# Shaping a minibinder against a DsrE family protein

The target is a DsrE family protein from Aequorivita, possibly a single domain of it.

Target sequence: MKNIFIVLIALVSFSVTAQQQQITDDFVVLTSNPEQLKPILLAAKELNTSGDFKIILYGANVSPIKTSDTEENRKQAIKQNVSLNVCKMSLDRLKIDPKDLPKEVEVVDNAFLTAFQLQKKGYKLLSL

Starting binder sequence: SEDERLKRQHGRMFQQKMQRLKQEIQEIKQSGLSDDEKKKKIKEIKKEMEYAEKHFKEAMEYLS

Structure prediction before any mutation:
Amino acid sequence: MKNIFIVLIALVSFSVTAQQQQITDDFVVLTSNPEQLKPILLAAKELNTSGDFKIILYGANVSPIKTSDTEENRKQAIKQNVSLNVCKMSLDRLKIDPKDLPKEVEVVDNAFLTAFQLQKKGYKLLSL
Amino acid sequence: SEDERLKRQHGRMFQQKMQRLKQEIQEIKQSGLSDDEKKKKIKEIKKEMEYAEKHFKEAMEYLS
């Protein structure tokens, strides 16, 4: 049988092996809408990276991060090892004390600066 | 430099976010919501834009 048939079988086998490759990239997702937490976490679960995955919430509507509205999402983030972060400048505008935040929620000084600095470290950035 | 390239990229991403927010305002204006609900939603989006612009500017100034 022709050598081209053997080459085609080999190429198919290589493609299957490549499709099983673990994603190892680090990701950071910047959002101003706490309602996007659920779809972001779903995407993080399907992506299944072995690297770091950070969510940075900023903007005028961050207060749900400390309420029951996001409790399920915060539990899911812990389970998936997804870091939840909120912009301190957004908290200050809303007069939310960082001490009142759930334990699993971290604070960053400026969401835009943090996203830039993470991207310089090799994080892949998605800005929503 | 790589830093300058990334600063330009973040500027473009930020402007795209601002354009998406402006587009959302227009969609609200054309929606079937009451005038009071439109006014409230548009005010919230304008506050988000103003706040984001201020903080983005501060981030870029820190980097310069």

All structures and effects on binding described here are computed predictions, not laboratory measurements.

## Around target Q119 and M89

Binder H10 rests against target A115 and F116 and hydrogen-bonds to Q119. Does H10→M compromise recognition of the target?

Result: Yes, predicted recognition is severely compromised. The mutant cannot be placed reliably, probably because methionine cannot replace the ring's combination of packing and hydrogen bonding. The starting design remains the running best, on which the next mutant is built.

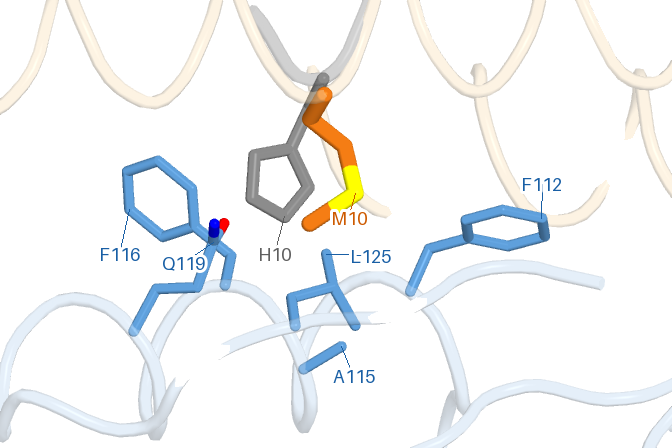
H10→M, with the old side chain gray, the new one orange, and target residues including A115, F116 and Q119 blue. In every panel, a dashed line is a polar contact in that particular model; the text counts only contacts that most of the models share.

Binder Y51 touches target G59, M89, S90 and R93, while binder H55 lies against target M89 and F112. After Y51→S + H55→R, does the binder bind more or less avidly?

Result: Less avidly, the prediction suggests. The binder shifts pose, with both new residues reaching target E106 and R55 near the like-charged target K54. Losing both rings may unseat helix 2.

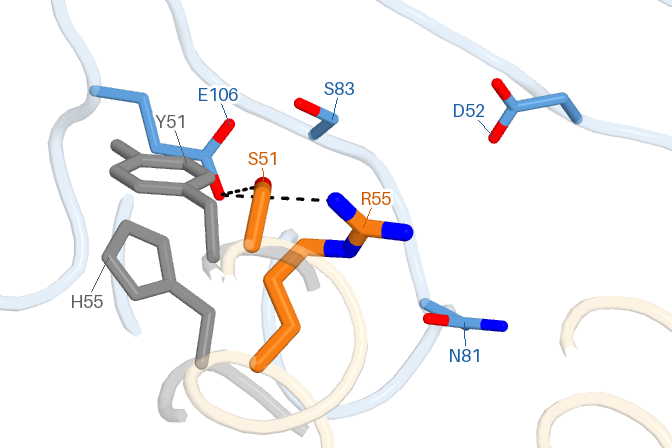
Y51→S + H55→R near target S83 and E106, with the old binder laid onto the new pose.

Binder Q9 hydrogen-bonds to target Q119. With Q9→Y, is binding tightened or loosened?

Result: Greatly loosened, by the look of the model. No dependable arrangement emerges; tyrosine may be too bulky and rigid to make the same bond.

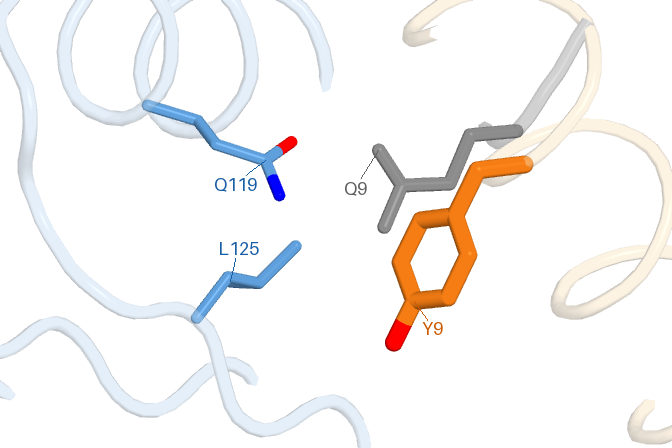
Q9→Y beside target Q119 and L125.

Is binding lower or higher after Q9→N, which shortens that same partner of target Q119?

Result: Predicted binding is much lower. Again the binder has no trustworthy placement. Asparagine keeps the amide, so glutamine's particular reach seems to matter.

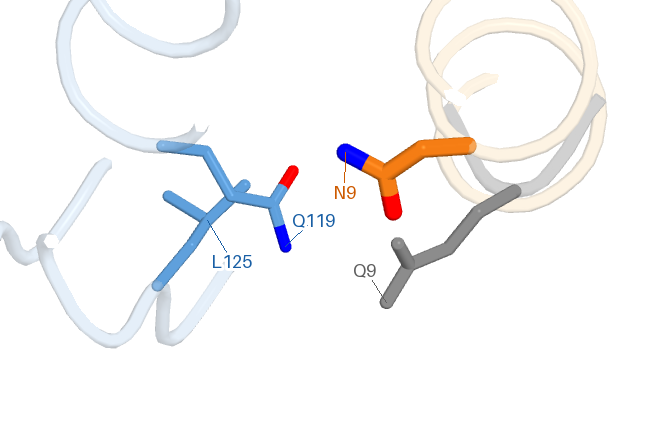
Q9→N beside target Q119 and L125, with the mutant laid onto the earlier pose.

## Target L113 and the Y58–N61 loop

Binder Y62 leans on target L113. Does Y62→A compromise recognition?

Result: No, predicted recognition improves. Alanine still touches L113, suggesting the ring is unnecessary, although the contacts do not explain the gain. The swap enters the running best.

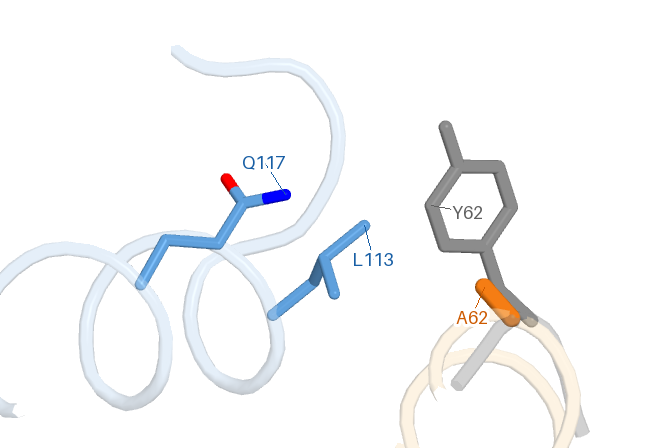
Y62→A beside target L113 and Q117.

Binder K47 grazes target R93, and binder E48 now rests on target A60. After K47→L + E48→Q, does the binder bind more or less avidly?

Result: More avidly, according to the model. L47 packs against target A60 and R93, while Q48 hydrogen-bonds to the target backbone at S32 and A60. Removing a positive charge near arginine and offering the loops a neutral amide may both help. Both swaps are carried forward.

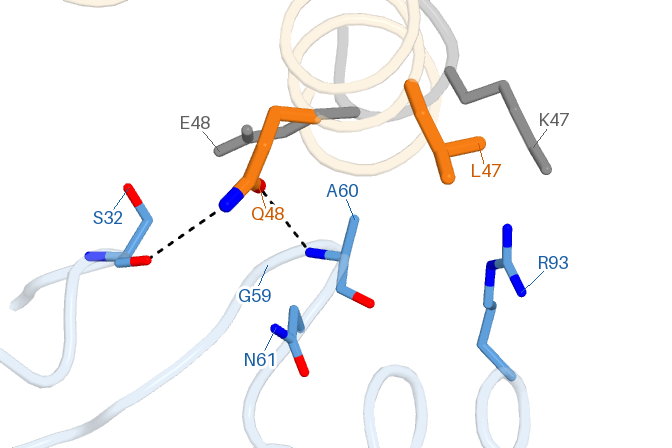
K47→L + E48→Q among target S32, G59, A60 and R93.

Binder L6 contacts target F116 and K120; binder Y51 now packs against and hydrogen-bonds to target R93. With L6→F + Y51→I, is binding tightened or loosened?

Result: Loosened, as modelled. F6 adds target Q119 and I51 adds target G59, A60 and S90, but binder K7, Q9 and M13 lose contacts, including the Q9 hydrogen bond. Bulk at position 6 may displace helix 1, though either swap could be responsible.

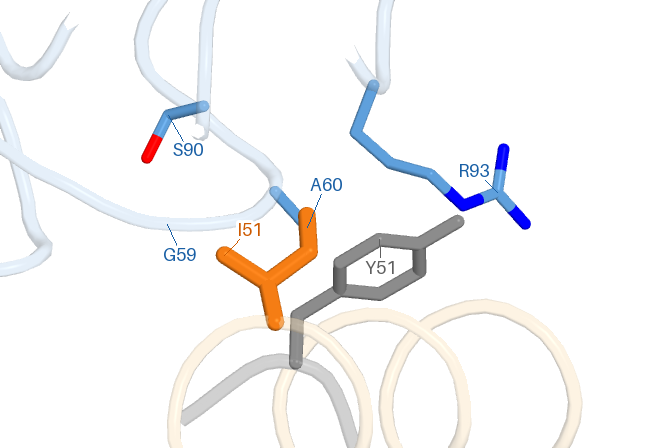
Y51→I among target G59, A60, S90 and R93.

Binder F14 sits against target F112, and binder A52 brushes target Y58 and F112. Is binding lower or higher after F14→Y + A52→S?

Result: Much lower, in the prediction. Y14 makes no lasting contact, S52 remains marginal, and binder L47 leaves target A60. Each swap adds a hydroxyl, which may be costly to bury beside these aromatic rings.

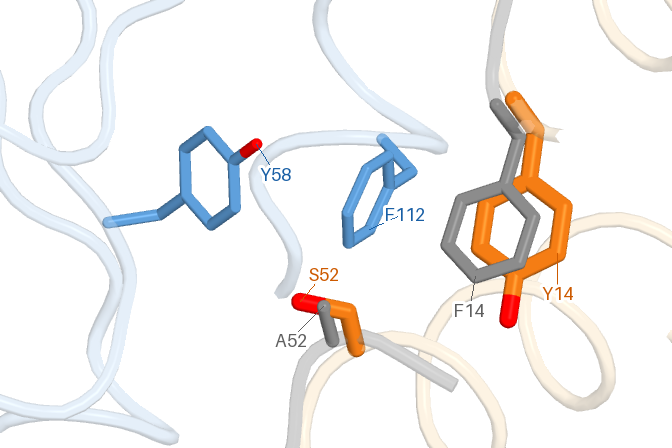
F14→Y + A52→S beside target Y58 and F112.

Binder Q48 hydrogen-bonds to the target backbone at S32 and A60. Does Q48→H compromise recognition?

Result: Yes, modelled recognition is compromised. Histidine keeps the A60 bond and reaches target Y58, but the S32 bond disappears, as does binder L47's contact with A60. A flexible amide probably bridges the loops better.

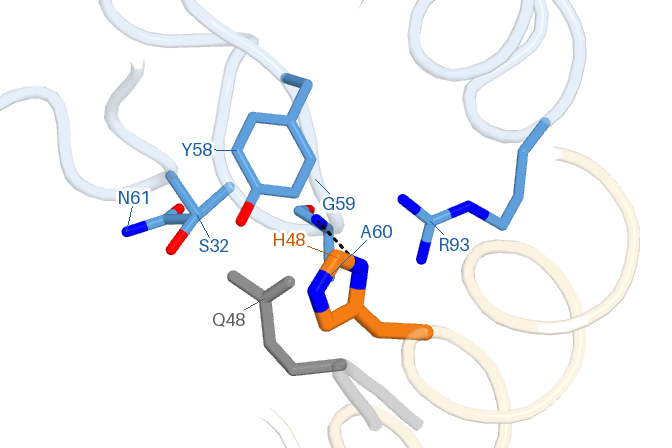
Q48→H among target S32, Y58, G59 and A60.

## Along target N110 to K120

Binder H55 nestles against target M89 and F112, with a backbone hydrogen bond to N110. After H55→R alone, does the binder bind more or less avidly?

Result: Far less avidly, the model indicates. No convincing complex forms, suggesting that a long, charged side chain cannot replace a compact ring on this hydrophobic patch.

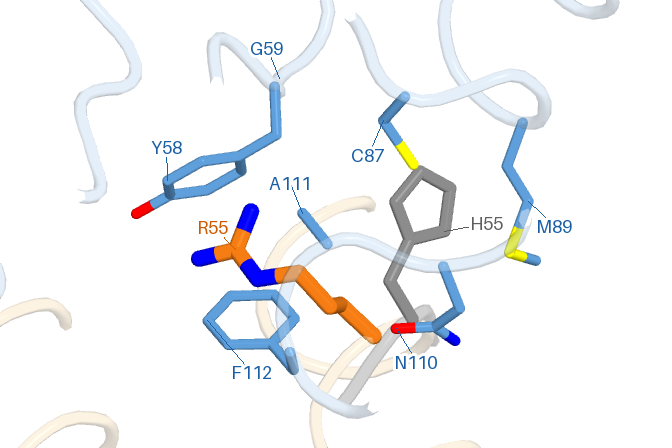
H55→R near target M89, N110 and F112, with the mutant laid onto the earlier pose.

Binder E58 skims target M89 and N110, and binder A62 touches target L113. With E58→D + A62→L, is binding tightened or loosened?

Result: Loosened, going by the prediction. D58 stays peripheral, and L62 hardly meets L113 despite its size. This fits a preference for a small residue at 62, although D58 may contribute.

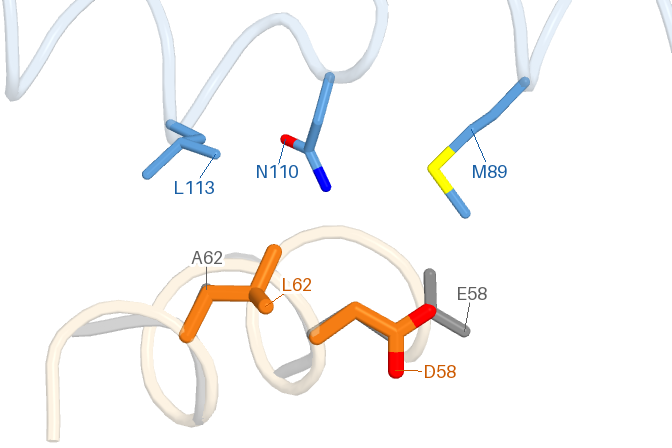
E58→D + A62→L beside target M89, N110 and L113.

Binder Q48 bridges target S32 and A60, while binder A59 tucks against target F112 and L113. Is binding lower or higher after Q48→V + A59→L?

Result: Computed binding is much lower. Valine gives up the hydrogen bonds. L59 reaches target F116, but binder F14 and L63 lose target F112 and L113, respectively. Leucine may wedge its neighbours away, compounding the lost bonds.

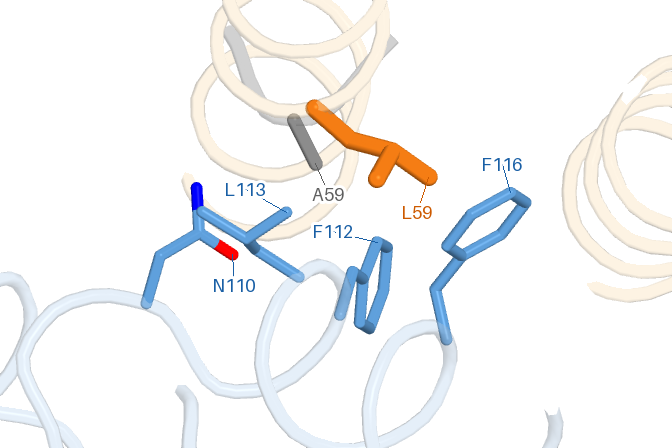
A59→L against target F112, L113 and F116.

Binder L6 lies on target F116 and K120, and binder E58 only just reaches target M89 and N110. Does L6→Y + E58→Q compromise recognition?

Result: Yes, recognition is predicted to suffer. Y6 adds target Q119 and Q58 remains marginal, so the contacts offer no clear explanation. Both mutants with a ring at position 6 fare worse, but neither isolates it.

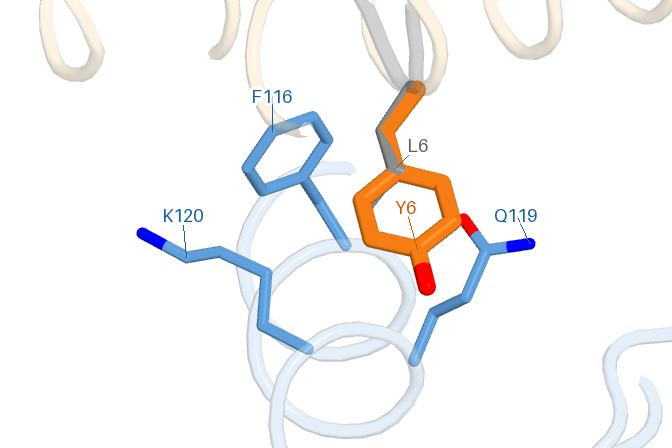
L6→Y beside target F116, Q119 and K120.

## Around target R93, S32 and F112

Binder L47 touches target A60 and R93, and binder Y51 hydrogen-bonds to that arginine. After L47→K + Y51→K, does the binder bind more or less avidly?

Result: Far less avidly, as computed. K51 still meets R93, but K47 has no stable partner and binder Q48 loses target G59 and A60. The arginine probably repels the added positive charges.

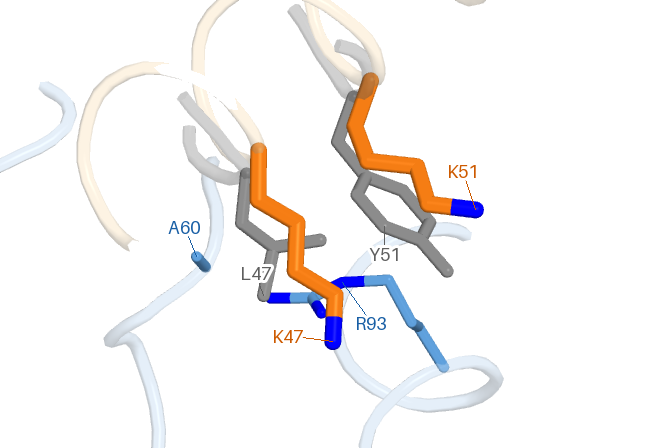
L47→K + Y51→K beside target A60 and R93.

Binder K17 hydrogen-bonds to target S32 and touches L128; binder A59 adjoins target F112 and L113. With K17→H + A59→I, is binding tightened or loosened?

Result: Sharply loosened, judging by the model, which finds no reliable placement. Histidine may fall short of S32, or branched isoleucine may crowd a site suited to alanine.

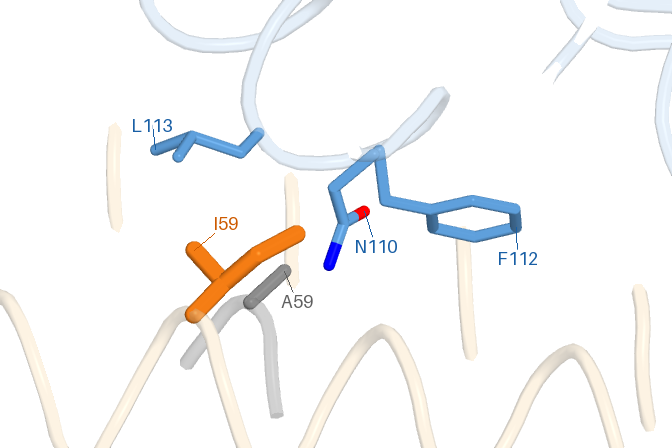
A59→I near target N110, F112 and L113.

Binder E44 has no consistent target contact, while binder Y51 leans on and hydrogen-bonds to target R93. Is binding lower or higher after E44→N + Y51→F?

Result: Predicted binding is much higher. N44 hydrogen-bonds to target N61, and F51 settles among target G59, A60, S90, R93 and L94. Binder E50 gains a salt bridge to target R93, and binder H55 a hydrogen bond to target S90. Shedding the hydroxyl may let the ring sit deeper, though the swaps cannot be credited separately. Both are kept.

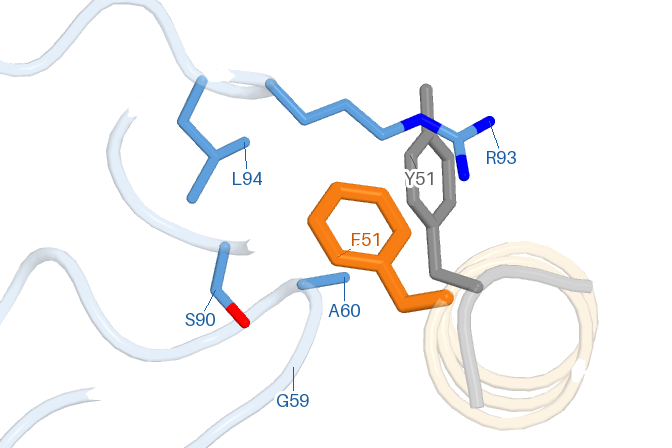
Y51→F among target G59, A60, S90, R93 and L94.

## The whole interface

The overall best carries E44→N + K47→L + E48→Q + Y51→F + Y62→A. It is predicted to bind far better than the start, with a confidently modelled interface.

Final binder sequence: SEDERLKRQHGRMFQQKMQRLKQEIQEIKQSGLSDDEKKKKIKNIKLQMEFAEKHFKEAMEALS

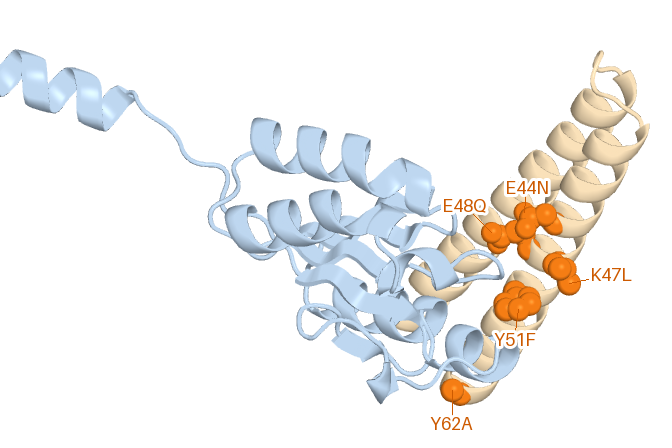
The final complex, with the target pale blue, the binder pale orange, and side chains that differ from the start as orange spheres.

On binder helix 1, the predictions favor keeping Q9 and H10 as hydrogen-bond partners of target Q119. Hydrophobic L6, M13 and F14 cover target F116, L125 and F112, while D3 pairs with target K120 and K17 reaches target S32.

On helix 2, they favor phenylalanine at 51, histidine at 55 and small residues at 59 and 62, with F56 and L63 covering target F112, L113 and F116. Near the target's loops and R93, they favor neutral amides at 44 and 48, leucine at 47 and an acid at 50, although 47 and 48 are not among the final design's main contacts.

The predictions argue against a shorter or aromatic residue at binder position 9, methionine at 10, histidine at 48 and arginine at 55. Less certainly, since the evidence comes from paired swaps, they also discourage rings at 6, hydroxyls at 14 and 52, bulk at 59, and positive charges facing target R93.